Nanobody changes against a lipoyl-binding domain from Vagococcus acidifermentans

The starting design was a 126-residue nanobody that sat mainly with CDR2 and CDR3 against the strands and loops of a lipoyl-binding domain-containing protein from Vagococcus acidifermentans. All structures and binding effects here were computed, and none was measured.

Target: MNDMKQQVTYPQLSQKSDKGMLVAWHKEVGQPVTAGEVLYEVETEKAVHQIESLYSGILAEVLKEEGEELTNGDILALIEEVVS

Starting nanobody: QVQLQESGGGLVQAGGSLRLSCAASERTSNALAMGWFRQGPGKEREFAAAITLKFGHTYYADSVKGRFTISRDNDKNTVYLQMNSLKPDDTAVYYCAALRSLGDYGRLTPSNVAYWGQGTQVTVSS

Predicted starting complex, target first:
């Protein structure tokens, strides 16, 4: 079970600063997610960025809430990946 | 509990200007933006403008773009709405709002609001 869960990590958006603010989730726990679909939005000094999911599956857990600060590599969620 | 106090509403002729202010009673740590919604006669409350509190990005409804400017003073926990080139259709009660999220693709609705002000009337005569 746990070896099928993928960690959604906050990517490096800039070489200078990776700080951001989580401003929107596009999915709720229990909802299906398709790879390439926008999963969340993050505000940085430069812009609001729409971050796509790398995985398809079920959003199993949310570890960061809207309004929380993010830094590069933070784990925001777990997706239970659908195989086959 | 955060309280939001609007000021600056009133009666103005079409083409005129008003500046609304909204002061928060304390720093809104559970809000990521502040802004304004408005409710015209017989209409639903609709988004007008917002500004994020951390980085200061601004959002405007299409109906007010180019005419309204939102700004902030974080030291005073206050946001301002400069309303220029006012039209009779801008007549509404304007509500200050503290937002808990920006919504999908910046689609702001009342469901994104954590705290509301009491509202201030803006009336634009033709």
């Amino acid at each position: 079970m746990n070896d099928m869960k993928q960690q959604v990590t906050y990517p490096q958006l800039s070489q200078k600063s990776d700080k951001g603010m989580l401003v929107a989730w596009h999915k709720e726990v229990g909802q299906p997610v398709t790879a390439g679909e926008v999963l969340y939005e993050v505000e940085t000094e430069k812009a609001v960025h729409q971050i796509e999911s790398l995985y398809s599956g079920i959003l199993a857990e949310v570890l960061k809430e809207e309004g929380e600060e993010l830094t590069n590599g933070d784990i925001l969620a777990l997706i239970e990946e659908v195989v086959s | 509990q955060v309280q939001l106090q609007e000021s600056g509403g009133g009666l103005v002729q079409a083409g005129g200007s008003l500046r609304l202010s909204c002061a928060a009673s304390e720093r809104t740590s559970n809000a990521l933006a502040m802004g304004w919604f408005r409710q015209g006669p017989g209409k639903e409350r609709e988004f007008a403008a917002a500004i994020t509190l951390k980085f200061g990005h601004t959002y405007y409804a299409d109906s007010v773009k180019g005419r309204f400017t939102i700004s902030r003073d974080n030291d005073k926990n206050t946001v301002y709405l400069q309303m220029n080139s006012l039209k009779p259709d801008d007549t509404a009660v304007y509500y200050c709002a503290a937002l808990r999220s920006l919504g999908d693709y910046g689609r702001l609705t009342p469901s994104n609001v954590a705290y509301w002000g009491q509202g201030t009337q803006v009336t634009v005569s033709s």

Numbering runs sequentially along each chain, without an antibody scheme. CDR2 covered an acidic stretch of the target around Glu43 and Glu45, and its Lys54 formed a salt bridge with target Glu69. CDR3 lay across target Val23, His26, Glu41 and Gln50, while CDR1 also reached Val23. Changes always refer to the nanobody, and each mutant was built on and compared with the best design so far, the incumbent.

The first mutant combined R100A and L102E in CDR3. Arg100 had grazed target Glu66, while Leu102 rested on target Val23 and shared a backbone hydrogen bond with it. Once both changes were made, the predicted interaction was badly undermined. No reliable pose emerged. Putting a carboxylate against a hydrophobic valine was a plausible cause, although losing a positive charge near Glu66 may also have mattered.

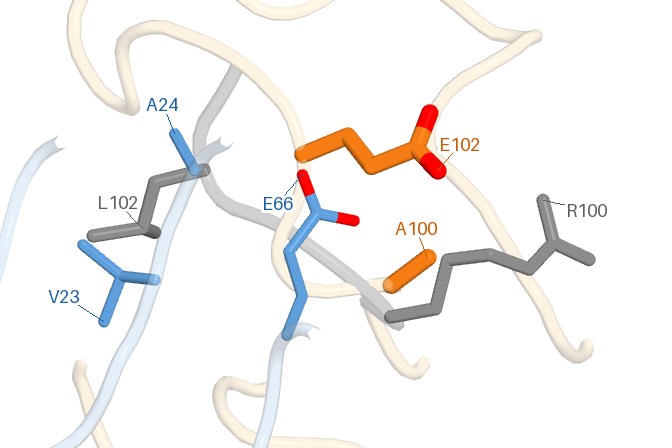
L102E and R100A overlaid on the earlier pose near target Val23, Ala24 and Glu66, with old side chains gray, new ones orange and target residues blue. In every panel, a dashed line is a polar contact in that particular model; the text goes by what most predictions agree on, which may be fewer bonds.

Next came L32F in CDR1 with F55H in CDR2. Leu32 had touched target Val23, and Phe55 lay along target Glu43, Thr44 and Glu45. Computed against the incumbent, the pair was strongly negative for binding. Again the binder could not be placed with confidence. Phenylalanine may have been too bulky at 32, or histidine too small and polar at 55.

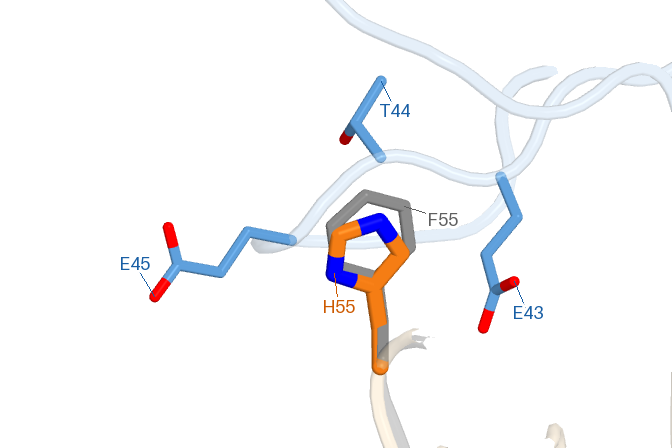
F55H overlaid on the earlier pose beside target Glu43, Thr44 and Glu45.

D104P replaced a CDR3 aspartate that leaned on target His26. For predicted binding, it was beneficial, and this mutant became the incumbent. Pro104 kept the same contact, so the gain probably came from stiffening the loop or removing a negative charge facing an acidic surface.

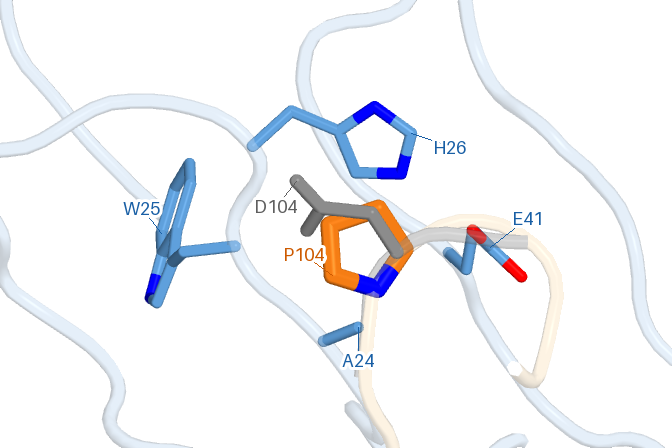
D104P with target Ala24, Trp25, His26 and Glu41.

F55Y was then paired with L108I. Phe55 covered target Glu43 through Glu45, whereas Leu108 in CDR3 had no lasting contact. With these changes, the modelled interaction was strengthened, and both were carried forward. Tyr55 covered the same residues, Ile108 stayed off the target, and the binder's His57 lost a hydrogen bond to the Glu45 backbone. A hydroxyl could suit this polar patch, but the contacts did not explain the gain or separate the changes.

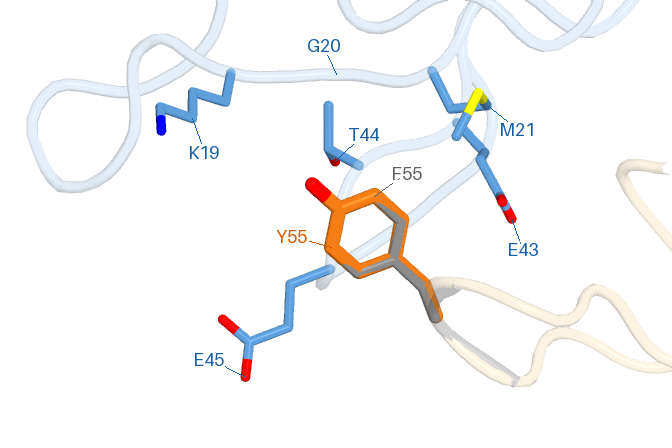
F55Y with target Lys19 to Met21 and Glu43 to Glu45.

R100H and G103R altered two CDR3 residues at the edge of contact, Arg100 by target Glu66 and Gly103 by target Ala24 and Glu41. The computed outcome was far worse for binding than the incumbent's. His100 made no lasting contact, and Arg103 hydrogen-bonded to the backbone of target Trp25. Despite small gains in CDR1 and CDR2, Leu102 lost its packing against Val23, and Pro104 and Tyr105 both came off His26. The loop may have shifted to accommodate the arginine.

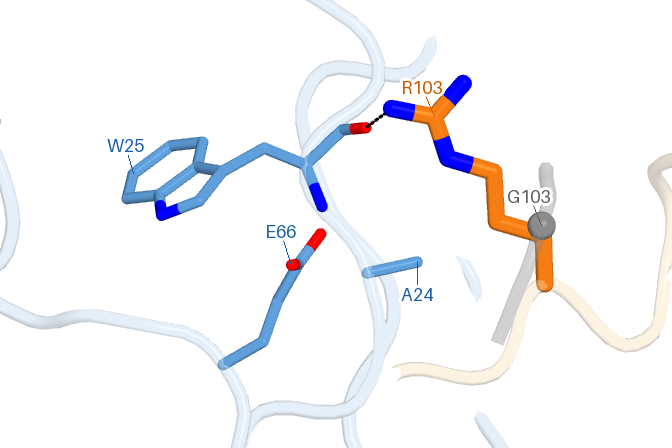
G103R with target Ala24, Trp25 and Glu66.

L32I changed a leucine that by now touched target Val23, Glu66 and Gly67. For predicted binding, it was inconsequential, and the incumbent stayed. Ile32 touched only Val23 and Lys54 slipped off target Met21, while Tyr55 and His57 gained hydrogen bonds to target Glu43 and Glu45, respectively. These shifts may have cancelled out.

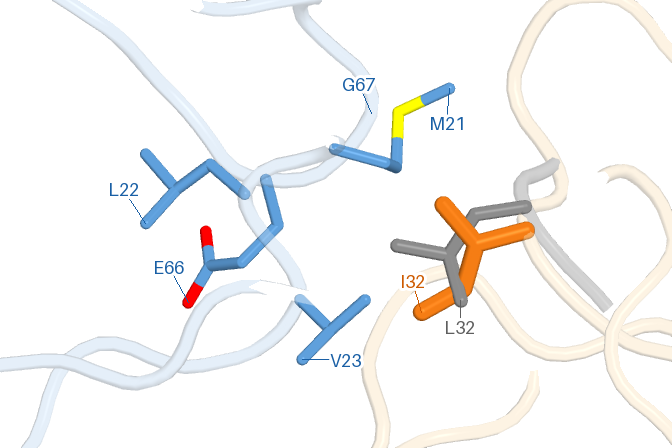
L32I with target Met21 to Val23, Glu66 and Gly67.

P104A came with Y105E. Both old residues lay against target His26, and Tyr105 also touched Gln50 and hydrogen-bonded through its backbone to Glu41. Once the pair was introduced, the predicted interaction was much weaker. Ala104 still met His26, but Glu105 kept only the backbone bond. Losing the ring and adding an acid near Glu41 probably hurt, perhaps along with a looser loop.

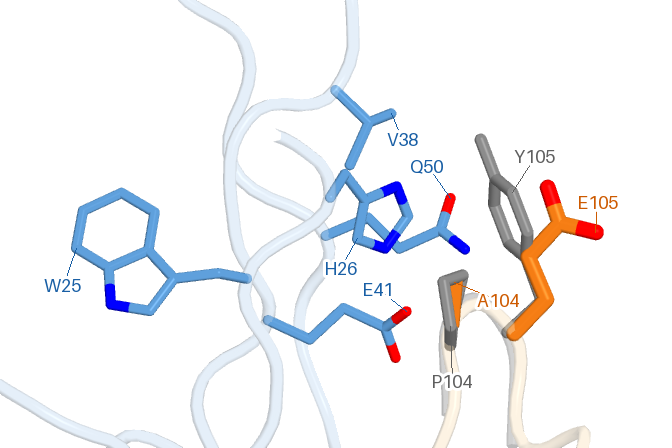
Y105E and P104A with target Trp25, His26, Val38, Glu41 and Gln50.

Another mutant joined S101R to Y105Q, replacing the CDR3 serine against target Glu66 and the tyrosine against His26 and Gln50. Computed against the incumbent, it was heavily negative for binding. Arg101 touched Glu66 without forming a salt bridge, Gln105 retained only the backbone bond to Glu41, and Leu32 lost target Gly67. Glutamine is neutral, which hinted that the missing ring mattered apart from charge, though S101R could have contributed.

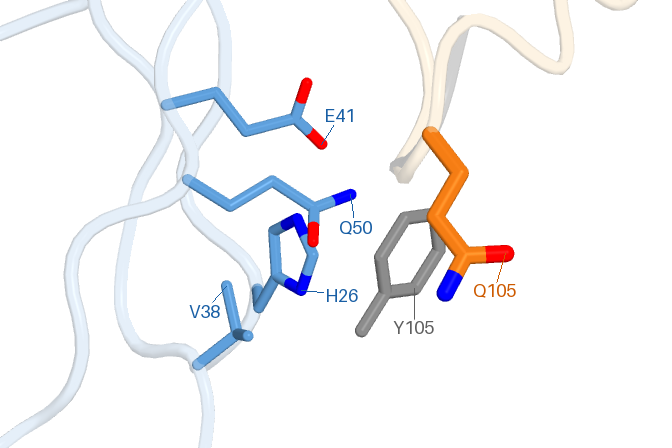
Y105Q with target His26, Val38, Glu41 and Gln50.

L32I then returned alongside T52R. Leu32 contacted target Val23, Glu66 and Gly67, and Thr52 in CDR2 sat against target Glu43 and hydrogen-bonded to it. For predicted binding, the combination was very harmful. It gave no dependable pose. Since L32I alone had been neutral, T52R was the likely cause. Arginine complements glutamate in charge, but it probably could not fit where the short threonine had.

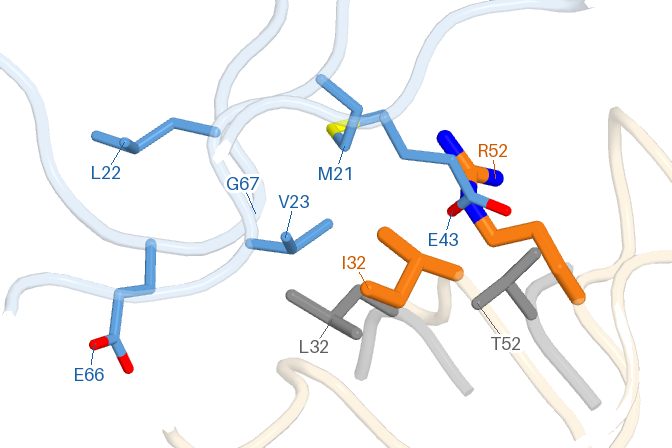
L32I and T52R with target Met21 to Val23, Glu43, Glu66 and Gly67.

R100F and Y105D replaced the arginine skimming target Glu66 and the tyrosine resting on His26 and Gln50. With both in place, the modelled interaction was severely undermined. Phe100 still only skimmed Glu66. Asp105 kept the backbone bond and hydrogen-bonded to Gln50, but it lost the ring's packing and brought its charge close to target Glu41. That cost apparently outweighed new hydrogen bonds from His57 and Ser101 to the target backbone, though R100F may have shared the blame.

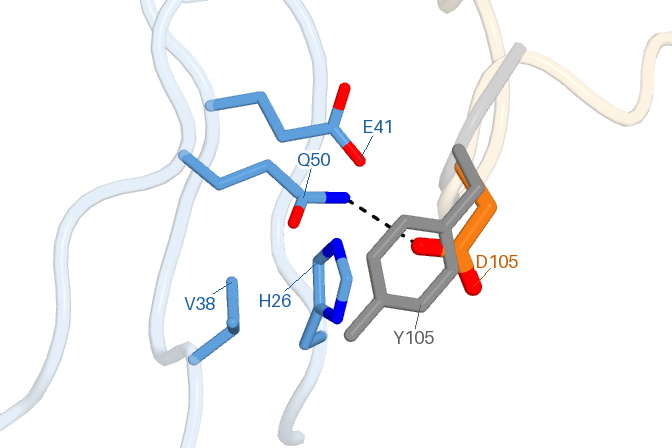
Y105D with target His26, Val38, Glu41 and Gln50.

P110E changed a CDR3 proline with no persistent target contact. The computed outcome was flat for binding, and the change was not kept. Glu110 also stayed clear, presumably too distant for its charge to matter.

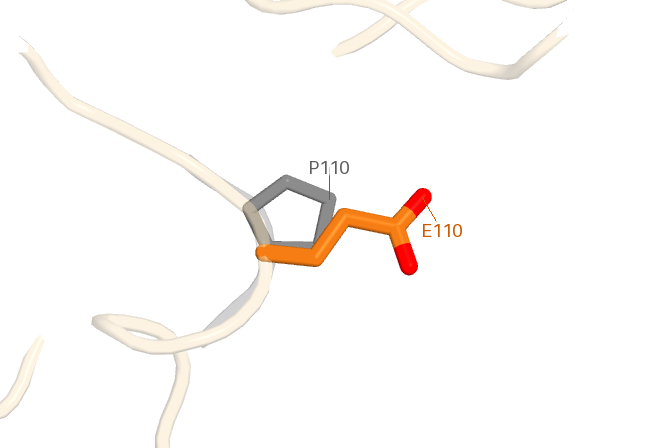
P110E, with no target residue near enough to be drawn.

Y55F was combined with G103S. Tyr55 lay along target Glu43 through Glu45, and Gly103 brushed Ala24 and Glu41. For predicted binding, the pair was markedly harmful. Yet Phe55 kept those contacts, added target Gly20 and made a backbone hydrogen bond to Glu43, while His57 regained its bond to Glu45. Ser103 sat much as glycine had. The contacts left the drop unexplained, but the missing hydroxyl or a backbone shape that needed glycine could have been responsible.

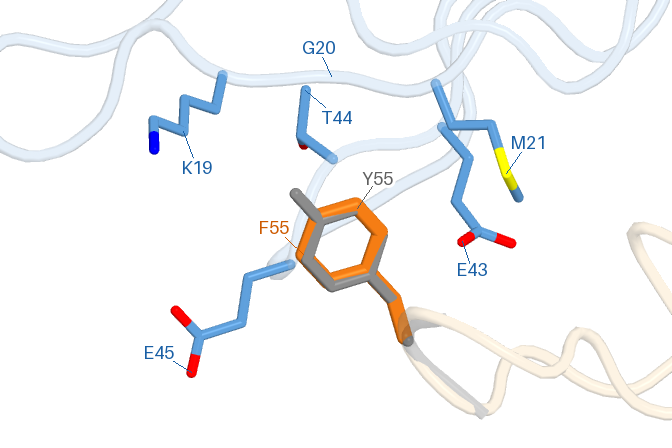
Y55F with target Lys19 to Met21 and Glu43 to Glu45.

L32V came with G106I. Leu32 touched target Val23, Glu66 and Gly67, while Gly106 in CDR3 only just reached Glu41. Once these changes were made, the predicted interaction was strengthened, and the mutant took over as incumbent. Val32 kept Val23 and Glu66, and Ile106 reached target Val48. His57 exchanged its hydrogen bond to the Thr44 backbone for bonds to Glu43 and the Glu45 backbone, and settled against Glu45. The new hydrophobic contact with Val48 was an attractive explanation, but neither change was tried alone.

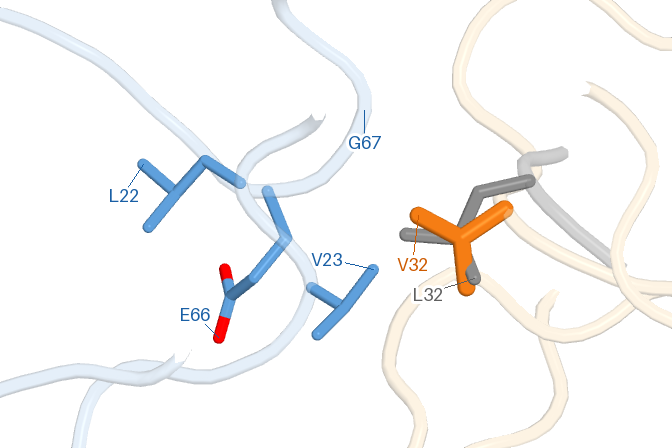
L32V with target Leu22, Val23, Glu66 and Gly67.

K54F replaced the CDR2 lysine that lay on target Met21 and paired with Glu69. Computed against the incumbent, it was about even for binding and was not adopted. Phe54 touched both residues, and Tyr55 gained a hydrogen bond to the backbone of target Lys19. These contacts seemed to compensate for the salt bridge.

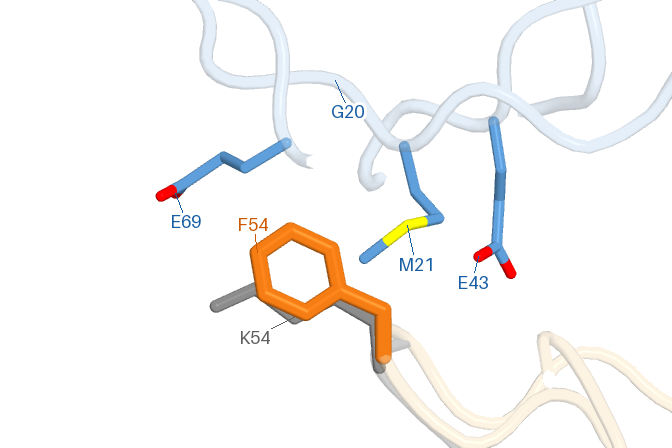
K54F with target Gly20, Met21, Glu43 and Glu69.

H57V changed the CDR2 histidine that touched target Glu43, Glu45 and Ala47 and hydrogen-bonded to Glu43 and the Glu45 backbone. For predicted binding, it was very harmful. Val57 retained only a contact with Glu43. As a lone change, it gave good evidence that this site needed histidine's reach, its hydrogen bonding or both.

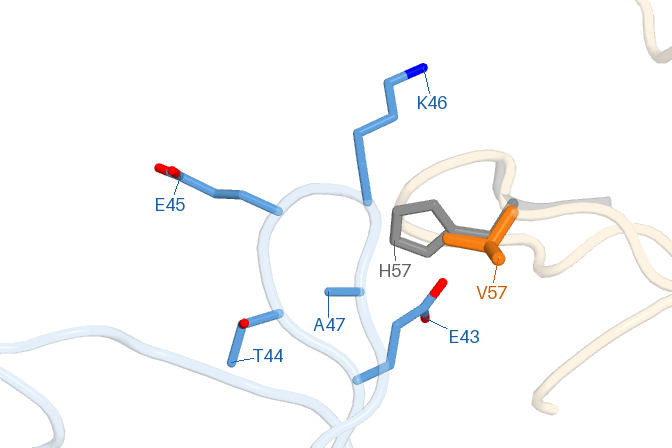
H57V with target Glu43 through Ala47.

P104D and Y105R replaced the proline against target His26 and the tyrosine against His26 and Gln50. With the pair in place, the modelled interaction was greatly weakened. Asp104 still touched His26, but Arg105 kept only the backbone bond and formed no salt bridge with Glu41. Undoing the earlier proline gain and losing the ring probably both counted.

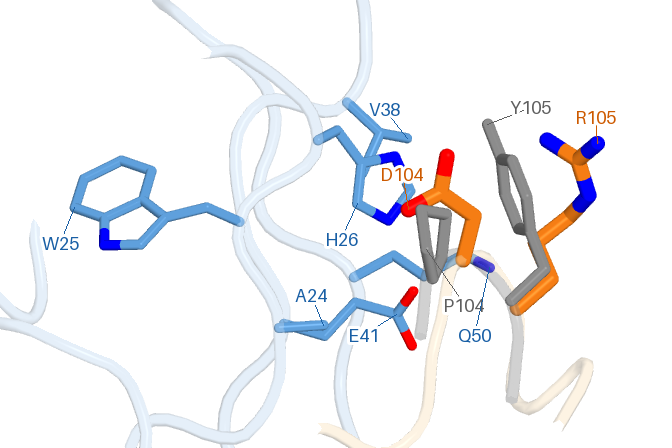
Y105R and P104D with target Ala24 to His26, Val38, Glu41 and Gln50.

The best design overall carried L32V, F55Y, D104P, G106I and L108I. It was predicted to bind far better than the start, with a confidently modelled interface.

Final nanobody: QVQLQESGGGLVQAGGSLRLSCAASERTSNAVAMGWFRQGPGKEREFAAAITLKYGHTYYADSVKGRFTISRDNDKNTVYLQMNSLKPDDTAVYYCAALRSLGPYIRITPSNVAYWGQGTQVTVSS

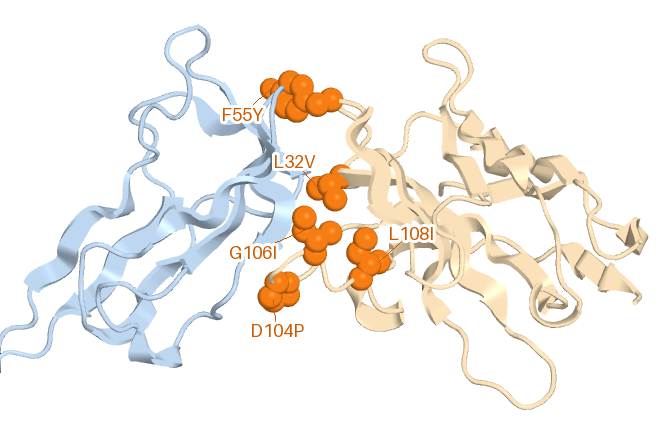
The final complex, with the target pale blue, the binder pale orange and side chains that differ from the start shown as orange spheres.

Against this target, the predictions favored a CDR2 with a short hydrogen-bonding threonine at 52 and histidine at 57 around target Glu43, and tyrosine at 55 along Glu43 through Glu45. Position 54 accepted lysine or phenylalanine against target Met21 and Glu69. Over target Val23 they favored a modest aliphatic residue at 32 and leucine at 102, with Ser101 bonding to the valine's backbone. The rest of CDR3 did best with Gly103, Pro104 against target His26, Tyr105 against His26 and Gln50, and Ile106 against Val48.

The predictions argued against acids at 102, 104 and 105, against shrinking His57, and against replacing Gly103 or the ring at 105, though most of that evidence came from paired changes. Adding arginine just because the target was acidic did not pay either, since every mutant that introduced one was predicted to bind far worse.